Side-chain substitutions in a nanobody against a HEAT repeat protein

The target was a HEAT repeat domain-containing protein from Cyanophyceae, or possibly one domain of it: MDKSIKVDSVVGGVLSTGEVGRDIVVNNLAAEEKTTLKEAAAEIKELLDRLSSTYPTTTVEEKANVAAKAIEEIKKKPDSKAKVFKALKAGGKAALIKLTDHPVIDILVSMLESLLKDGK

The starting binder was a nanobody (VHH): DVQLVESGGGLVQAGGSLRLSCAASGFTSIDLFDYWGRQAPGKGREWVSGIIVADGSTAYASSVKGRFTISRDNAKNTLYLQMNNLKPEDTALYYCAKWALGDDTVYDYWGQGTQVTVSS

Here is the predicted structure of the unmutated complex.
């Protein structure tokens, strides 16, 4: 039996889901989606800049490490988790990558999408 | 629970090849990064090679680049390390490891390792 298990206790977030209705709700949803994308990108950018000031990001392993640390921080903050996953559910991957513009963003978004597909 | 079991180690002459396997089983957390490490007698642990599960990107320590190849078989949930042109300084206990997300925390799991001994 393997004994190489590292366990940390963390406070998890909760994803909200819902179906929106017709034109009026769609207009509000589009504005909300734009705001959510901008807020998510700003939070991710700030987070990645802070982590990359402490940890190297030159190699794939180094980028994966920063991405893993970013995921932990995002999931530990319910407001941040909600914004980021809401943006990804709305199909905002390309926008998040472009708005964040960071060497780690592609890897991070790929990992986050994998989490969404597997039910988090 | 996740279990990691390495196999494929052994005694080999310098210049030879070995293929290591790491079978993972147990509770299905979300895999982020799989890697091989090694520990030579009387020395600390050394990172050898890793692979990002989401996009397949690989990385290698400079000491093994061009000689070792990491790969992953998702259907078998198995990680591999093909080691070619082995040198005496590659002698070590080789262990597989995995960064996986449970709840809101990324865990670093390790196996017990498989011994590789390279004779001159």
């Amino acid at each position: 039996m393997d004994k190489s298990i590292k366990v940390d206790s963390v406070v998890g977030g909760v994803l909200s889901t819902g179906e929106v209705g017709r034109d009026i709700v769609v207009n509000n949803l589009a504005a909300e989606e734009k705001t959510t994308l901008k807020e998510a990108a700003a939070e991710i950018k700030e987070l990645l800049d802070r982590l990359s000031s402490t940890y190297p990001t030159t190699t794939v392993e180094e980028k994966a490490n920063v991405a893993a640390k970013a995921i932990e921080e995002i999931k530990k903050k319910p407001d941040s988790k909600a914004k980021v996953f809401k943006a990804l559910k709305a199909g905002g991957k390309a926008a998040l990558i472009k708005l964040t513009d960071h060497p780690v963003i592609d890897i991070l978004v790929s990992m986050l999408e994998s989490l969404l597909k597997d039910g988090k | 629970d996740v279990q990691l079991v390495e196999s494929g180690g052994g005694l080999v002459q310098a210049g030879g090849s070995l293929r290591l396997s790491c079978a993972a089983s147990g509770f299905t957390s979300i895999d982020l990064f799989d890697y091989w490490g090694r520990q030579a007698p009387g020395k600390g642990r050394e990172w050898v090679s890793g692979i990002i599960v989401a996009d397949g990107s690989t990385a290698y320590a400079s000491s093994v680049k061009g000689r070792f190849t990491i790969s992953r078989d998702n259907a078998k949930n198995t990680l591999y390390l093909q080691m070619n042109n082995l040198k005496p300084e590659d002698t070590a206990l080789y262990y597989c490891a995995k960064w996986a997300l449970g709840d809101d925390t990324v865990y670093d799991y390790w196996g017990q390792g498989t011994q590789v001994t390279v004779s001159s």

The site was largely helical. Target residues V60, A64, A68, I71, I107, M111 and L115 offered a nonpolar surface, accompanied by polar S110 and S114 and charged E61, E72, K75 and D118. The binder met it with all three complementarity-determining loops (CDR1, CDR2 and CDR3) and framework residue W47.

Residues are numbered sequentially along each chain, not by an antibody scheme, and all substitutions were in the binder. Every structure and outcome here was computed, not measured. Each candidate was made from the running best, initially the starting design, and compared with it.

1. T105->G, in CDR3, was predicted to weaken binding greatly. The threonine had only grazed target E72, yet the glycine variant could not be placed reliably on the target. So slight a contact does not explain the loss, although glycine may have loosened a loop whose neighboring residues held target E72 and K75.

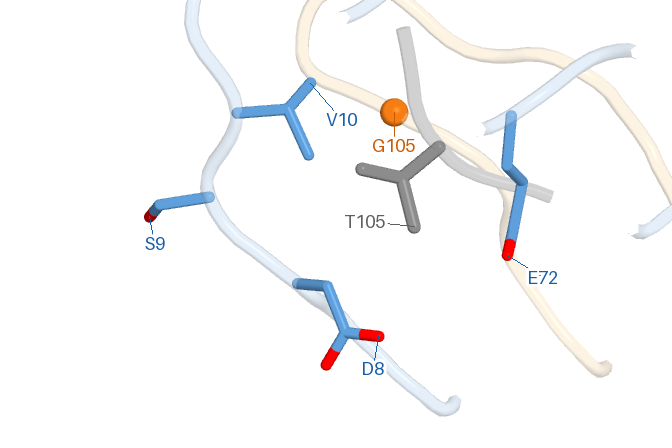
T105->G is overlaid on the earlier pose, with the old residue gray, the new one orange, and target D8, S9, V10 and E72 blue. Throughout, dashed lines are the polar contacts of just the one model drawn; the text follows the consensus of the predictions, so the two can differ.

2. A54->F, in CDR2, was computed to be strongly unfavorable. Alanine had rested against target S110, and with phenylalanine no convincing complex emerged. A space that suited a methyl group probably could not hold an aromatic ring.

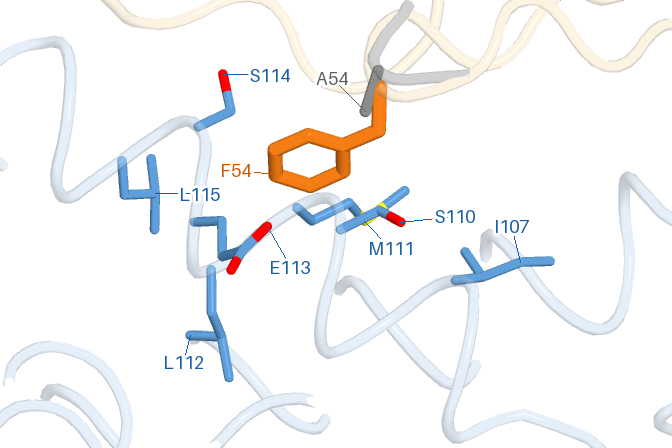
A54->F is superimposed on the earlier pose near target I107, S110, M111 and S114.

3. With I30->Y/F33->Y, both in CDR1, predicted affinity rose, and this candidate became the running best. I30 had lain against target L115 and D118, whereas Y30 contacted L115 and S114 and hydrogen-bonded to the latter. Y33 kept the contacts of phenylalanine with target E61 and A64. The binder also shifted, and its W99 reached target E61. Tyrosine at 30 plausibly suited a mixed polar and nonpolar patch, but neither substitution was tested alone.

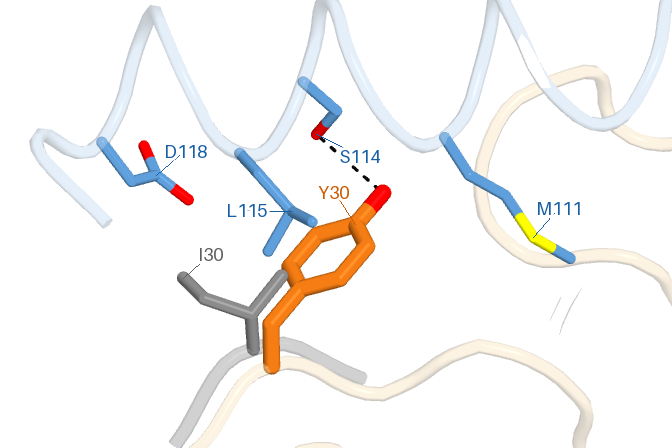
I30->Y is shown with target M111, S114, L115 and D118.

4. The predicted effect of T28->R/L101->V was strongly negative. T28 in CDR1 had made no lasting contact, while L101 in CDR3 had nestled among target I71, K75 and L115. The candidate had no dependable binding orientation. The shorter valine may have failed to reach these partners, although the arginine could also have contributed.

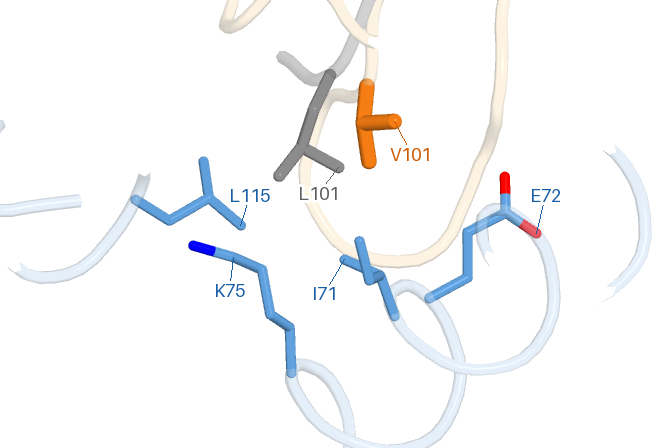
L101->V is laid onto the earlier pose beside target I71, E72, K75 and L115.

5. Predicted affinity fell sharply with S29->R/D55->Y. S29 in CDR1 had no regular partner, and D55 in CDR2 had merely brushed target S110. These contacts do not explain why the complex became uncertain, though two bulky replacements might have disturbed the loops.

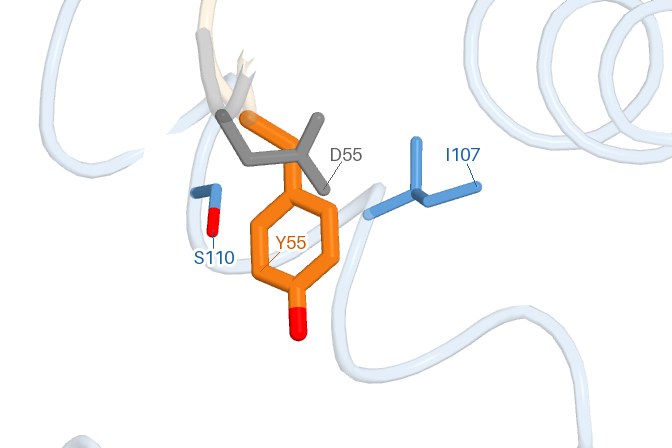
D55->Y appears on the earlier pose with target I107 and S110.

6. D55->N/D108->H was predicted to strengthen binding greatly, and both substitutions were carried forward. N55 in CDR2 touched target S110 as lightly as aspartate had, and position 108 in CDR3 made no persistent contact before or after. Binder D103 even lost its backbone hydrogen bond to target K75. The contacts therefore do not account for the gain. Removing two negative charges may have eased repulsion from the acidic residues of the site, but the share of each substitution is unknown.

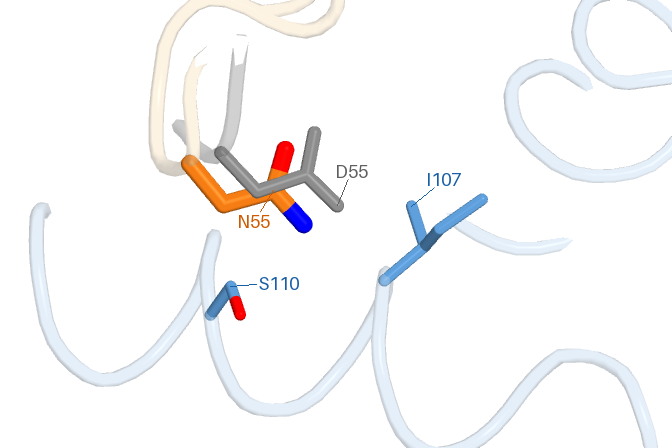
D55->N is shown beside target I107 and S110.

7. Y30->Q/V106->A was computed to be highly unfavorable, and no reliable complex was obtained. Y30 had hydrogen-bonded to target S114 and leaned on L115 and D118. V106 in CDR3 had packed against target A68 and E72, with a backbone hydrogen bond to E72. Both replacements offered less nonpolar surface, which may have loosened two parts of the interface at once.

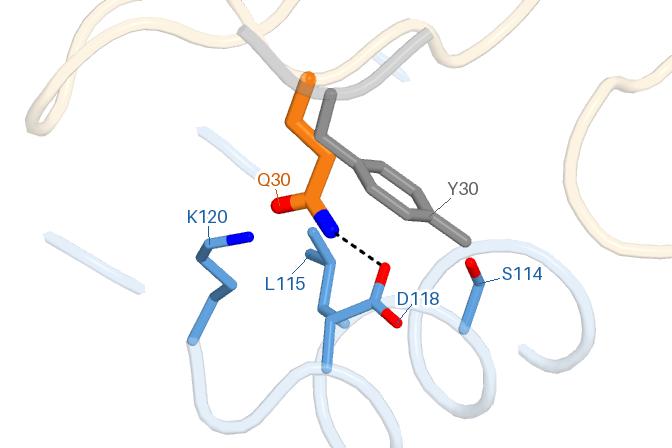
Y30->Q is drawn with target S114, L115, D118 and K120.

8. For I52->T/V106->L, predicted affinity fell steeply. I52 in CDR2 had covered target V60, A64 and I107, a hydrophobic cluster likely to suit the smaller, polar threonine poorly. Leucine at 106 remained nonpolar but changed the length and branching presented to target A68 and E72. Either change could have left the binder without a well-defined position.

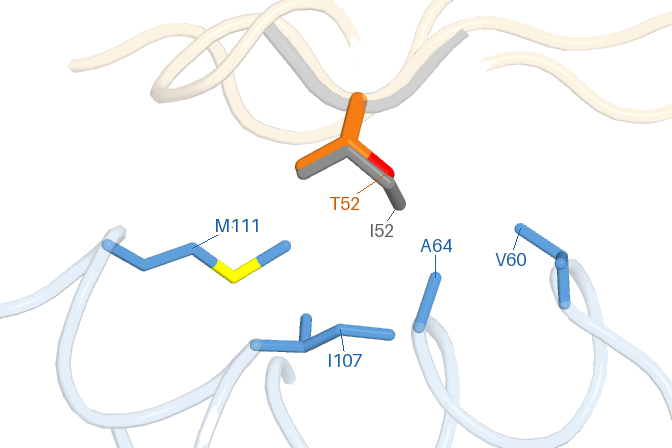
I52->T is overlaid on the earlier pose among target V60, A64, I107 and M111.

9. Y33->R/W99->T had a large negative predicted effect. Y33 in CDR1 and W99 in CDR3 had both lain against target E61 and A64, with W99 also reaching N65. Without the two rings, no trustworthy arrangement was found. Arginine could in principle pair with E61, but any such attraction apparently failed to replace the aromatic packing.

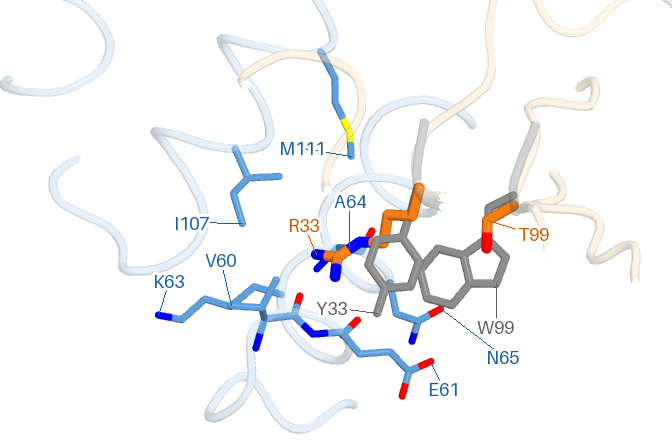
Y33->R/W99->T is placed on the earlier pose near target V60, E61, A64 and N65.

10. T105->K/V106->Y, at adjacent CDR3 positions, was predicted to weaken binding markedly, and the placement of the binder became doubtful. T105 had only skimmed target E72, whereas V106 had fitted against A68 and E72. Tyrosine may have been too large to preserve the backbone hydrogen bond to E72, outweighing any attraction between that glutamate and the new lysine.

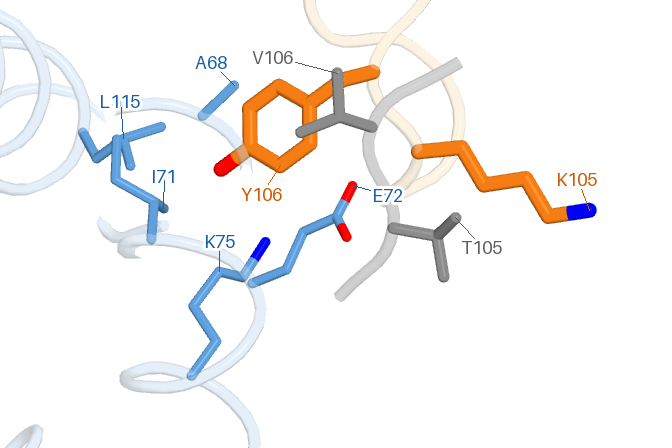
T105->K/V106->Y is shown with target A68, I71, E72 and K75.

11. The pair Y33->S/N55->T was computed to be very unfavorable and gave no credible bound structure. Serine was probably too small to replace the ring lying on target E61 and A64. N55 had made only marginal contact with target S110, but its replacement cannot be assumed harmless.

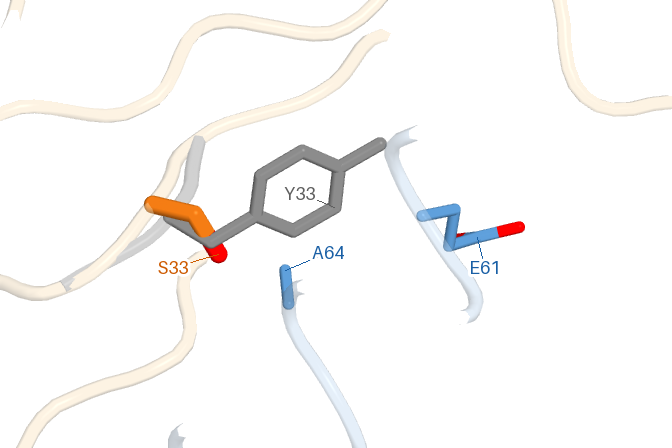
Y33->S is superimposed on the earlier pose beside target E61 and A64.

12. With L101->Q/V106->S, predicted affinity fell far below that of the running best. These CDR3 residues had together covered target A68, I71, E72, K75 and L115, and their polar replacements yielded no settled complex. The loop probably needed hydrophobic side chains here, since even glutamate and lysine offer hydrocarbon stems for packing.

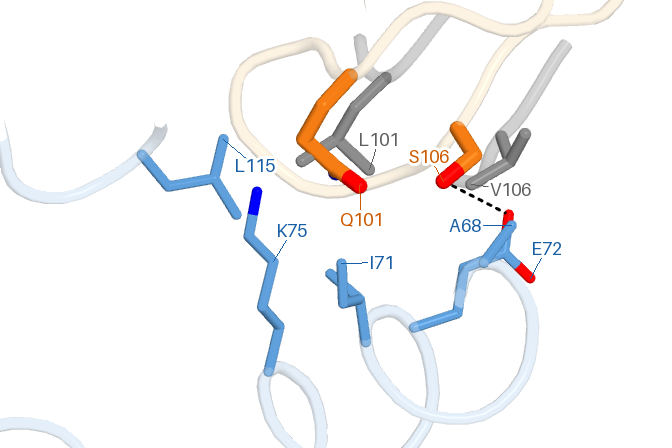
L101->Q/V106->S is drawn with target A68, I71, E72, K75 and L115.

13. The predicted effect of Y33->W/I52->L was strongly negative. W33 contacted target V60 and A64 instead of E61 and A64, while L52 touched M111 and no longer V60, A64 or I107. Binder A54 lost its packing against target M111, as did W99 against E61 and A64. New hydrogen bonds joined binder Y30 to target D118 and the S114 backbone, and binder W99 to target N65, but apparently did not compensate. Chemically conservative substitutions had thus rearranged much of the modelled interface.

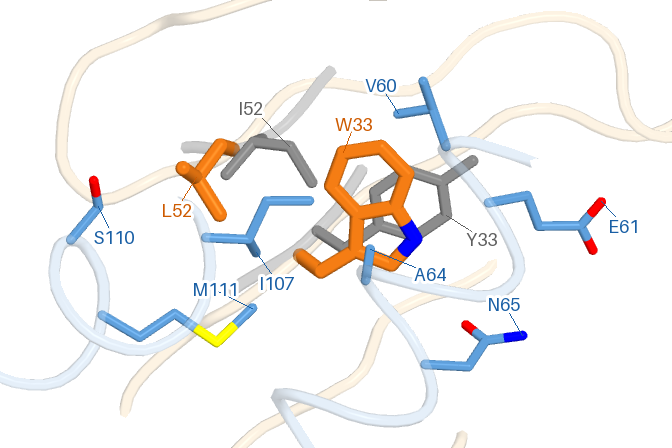
Y33->W/I52->L is shown among target V60, E61, A64, I107 and M111.

14. Y30->K/Y33->K was predicted to weaken binding severely. The CDR1 tyrosines had touched target D118 and E61, respectively, so lysines might have seemed complementary, yet no clear binding mode remained. Flexible, charged chains probably could not reproduce the broad packing of the rings against target L115 and A64.

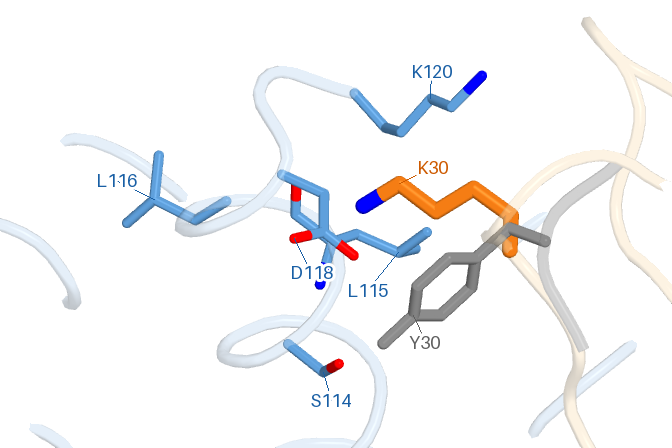
Y30->K is laid onto the earlier pose near target S114, L115, D118 and K120.

15. Y30->D/N55->D was computed to be strongly unfavorable, leaving the bound geometry unresolved. Aspartate at 30 removed the ring that had met target S114 and L115, and may have been repelled by D118. The reversion at 55, near target S110, restored a charge removed in candidate 6, but its separate cost could not be determined.

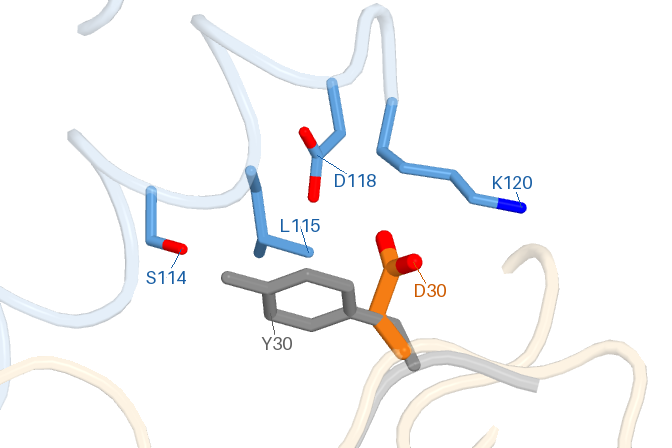
Y30->D appears on the earlier pose with target S114, L115, D118 and K120.

16. With Y35->K, in CDR1, predicted affinity rose sharply, giving a new running best. Tyrosine had scarcely reached target E61, whereas lysine formed a salt bridge with it. Binder Y33 and W47 gained hydrogen bonds to the same glutamate, and D103 recovered its backbone hydrogen bond to target K75. This substitution was made alone and so earned the credit, probably because it supplied a complementary charge while sacrificing little packing.

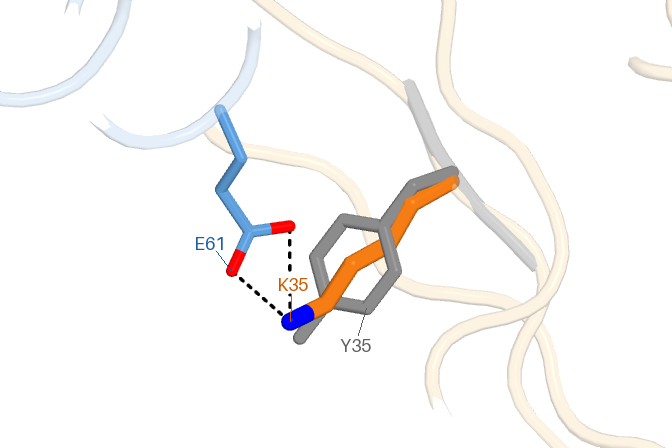
Y35->K is shown with target E61.

17. L32->V/L101->E had a large negative predicted effect, and the binder could not be positioned with confidence. L32 in CDR1 had contacted target A68, I71 and M111, and L101 had met I71, K75 and L115. Valine probably reached less far, while glutamate would have brought a charge against nonpolar residues, despite the nearby K75.

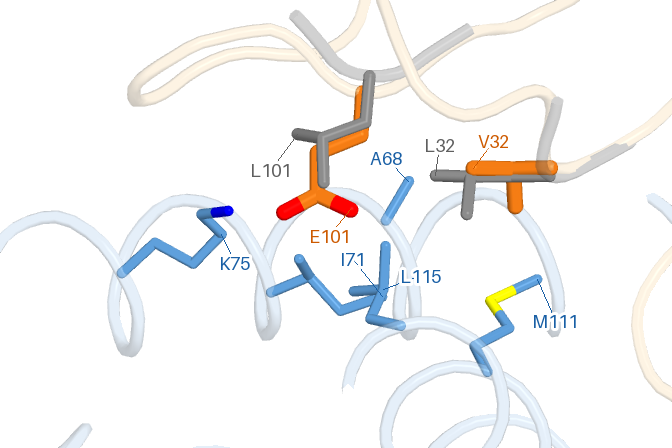
L32->V/L101->E is overlaid on the earlier pose with target A68, I71, K75, M111 and L115.

18. L32->F was predicted to weaken binding substantially. Phenylalanine kept contact with target A68 and M111 but exchanged I71 for A64. Although binder K35 gained packing against target E61, binder Y30, I52 and L101 lost theirs against L115, M111 and K75, respectively. The larger ring seems to have disturbed the fit of all three loops.

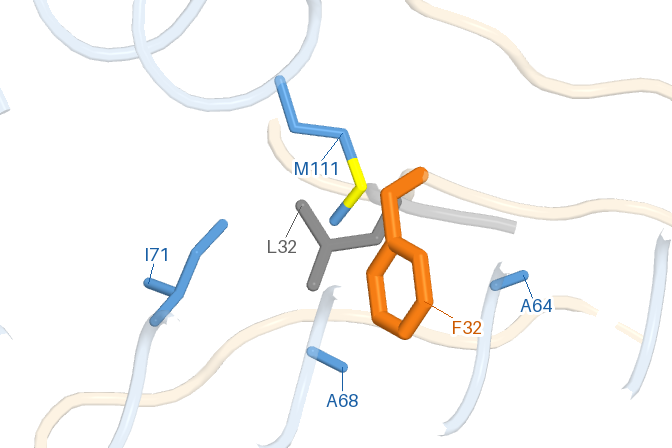
L32->F is drawn among target A64, A68, I71 and M111.

The best design overall was candidate 16, carrying I30->Y/F33->Y/Y35->K/D55->N/D108->H. Its interface was modelled with confidence, and its predicted binding was far stronger than that of the starting design. Its sequence was: DVQLVESGGGLVQAGGSLRLSCAASGFTSYDLYDKWGRQAPGKGREWVSGIIVANGSTAYASSVKGRFTISRDNAKNTLYLQMNNLKPEDTALYYCAKWALGDDTVYHYWGQGTQVTVSS

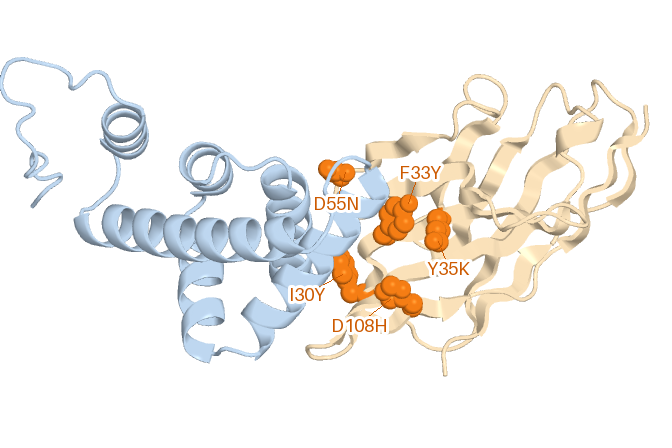
The whole final complex is shown with the target pale blue, the binder pale orange, and the side chains that differ from the start as orange spheres.

For this target, the predictions favored a binder with closely fitted aliphatic side chains: L32 against target A68, I71 and M111; I52 against V60, A64, I107 and M111; L101 against I71, K75 and L115; and V106 against A68 and E72. They also favored aromatic residues alongside these, with binder Y30 at target S114 and L115, and Y33 and W99 over E61 and A64. The clearest single gain came from lysine at binder position 35, which joined Y33 and W47 in polar contacts with target E61. Backbone hydrogen bonds tied CDR3 to target E72 and K75, and replacing the binder's aspartates at 55 and 108 was favorable as a pair, for reasons the contacts did not reveal.

The predictions disfavored phenylalanine at binder positions 32 and 54 and glycine at 105, each tested alone. They also disfavored candidates that shortened, reshaped or added polarity to the aliphatic contacts, or that traded the rings at 30, 33 and 99 for polar or charged side chains, although that evidence came from paired substitutions. Complementary charge was favored where the original residue had made little contact and the surrounding packing was left intact.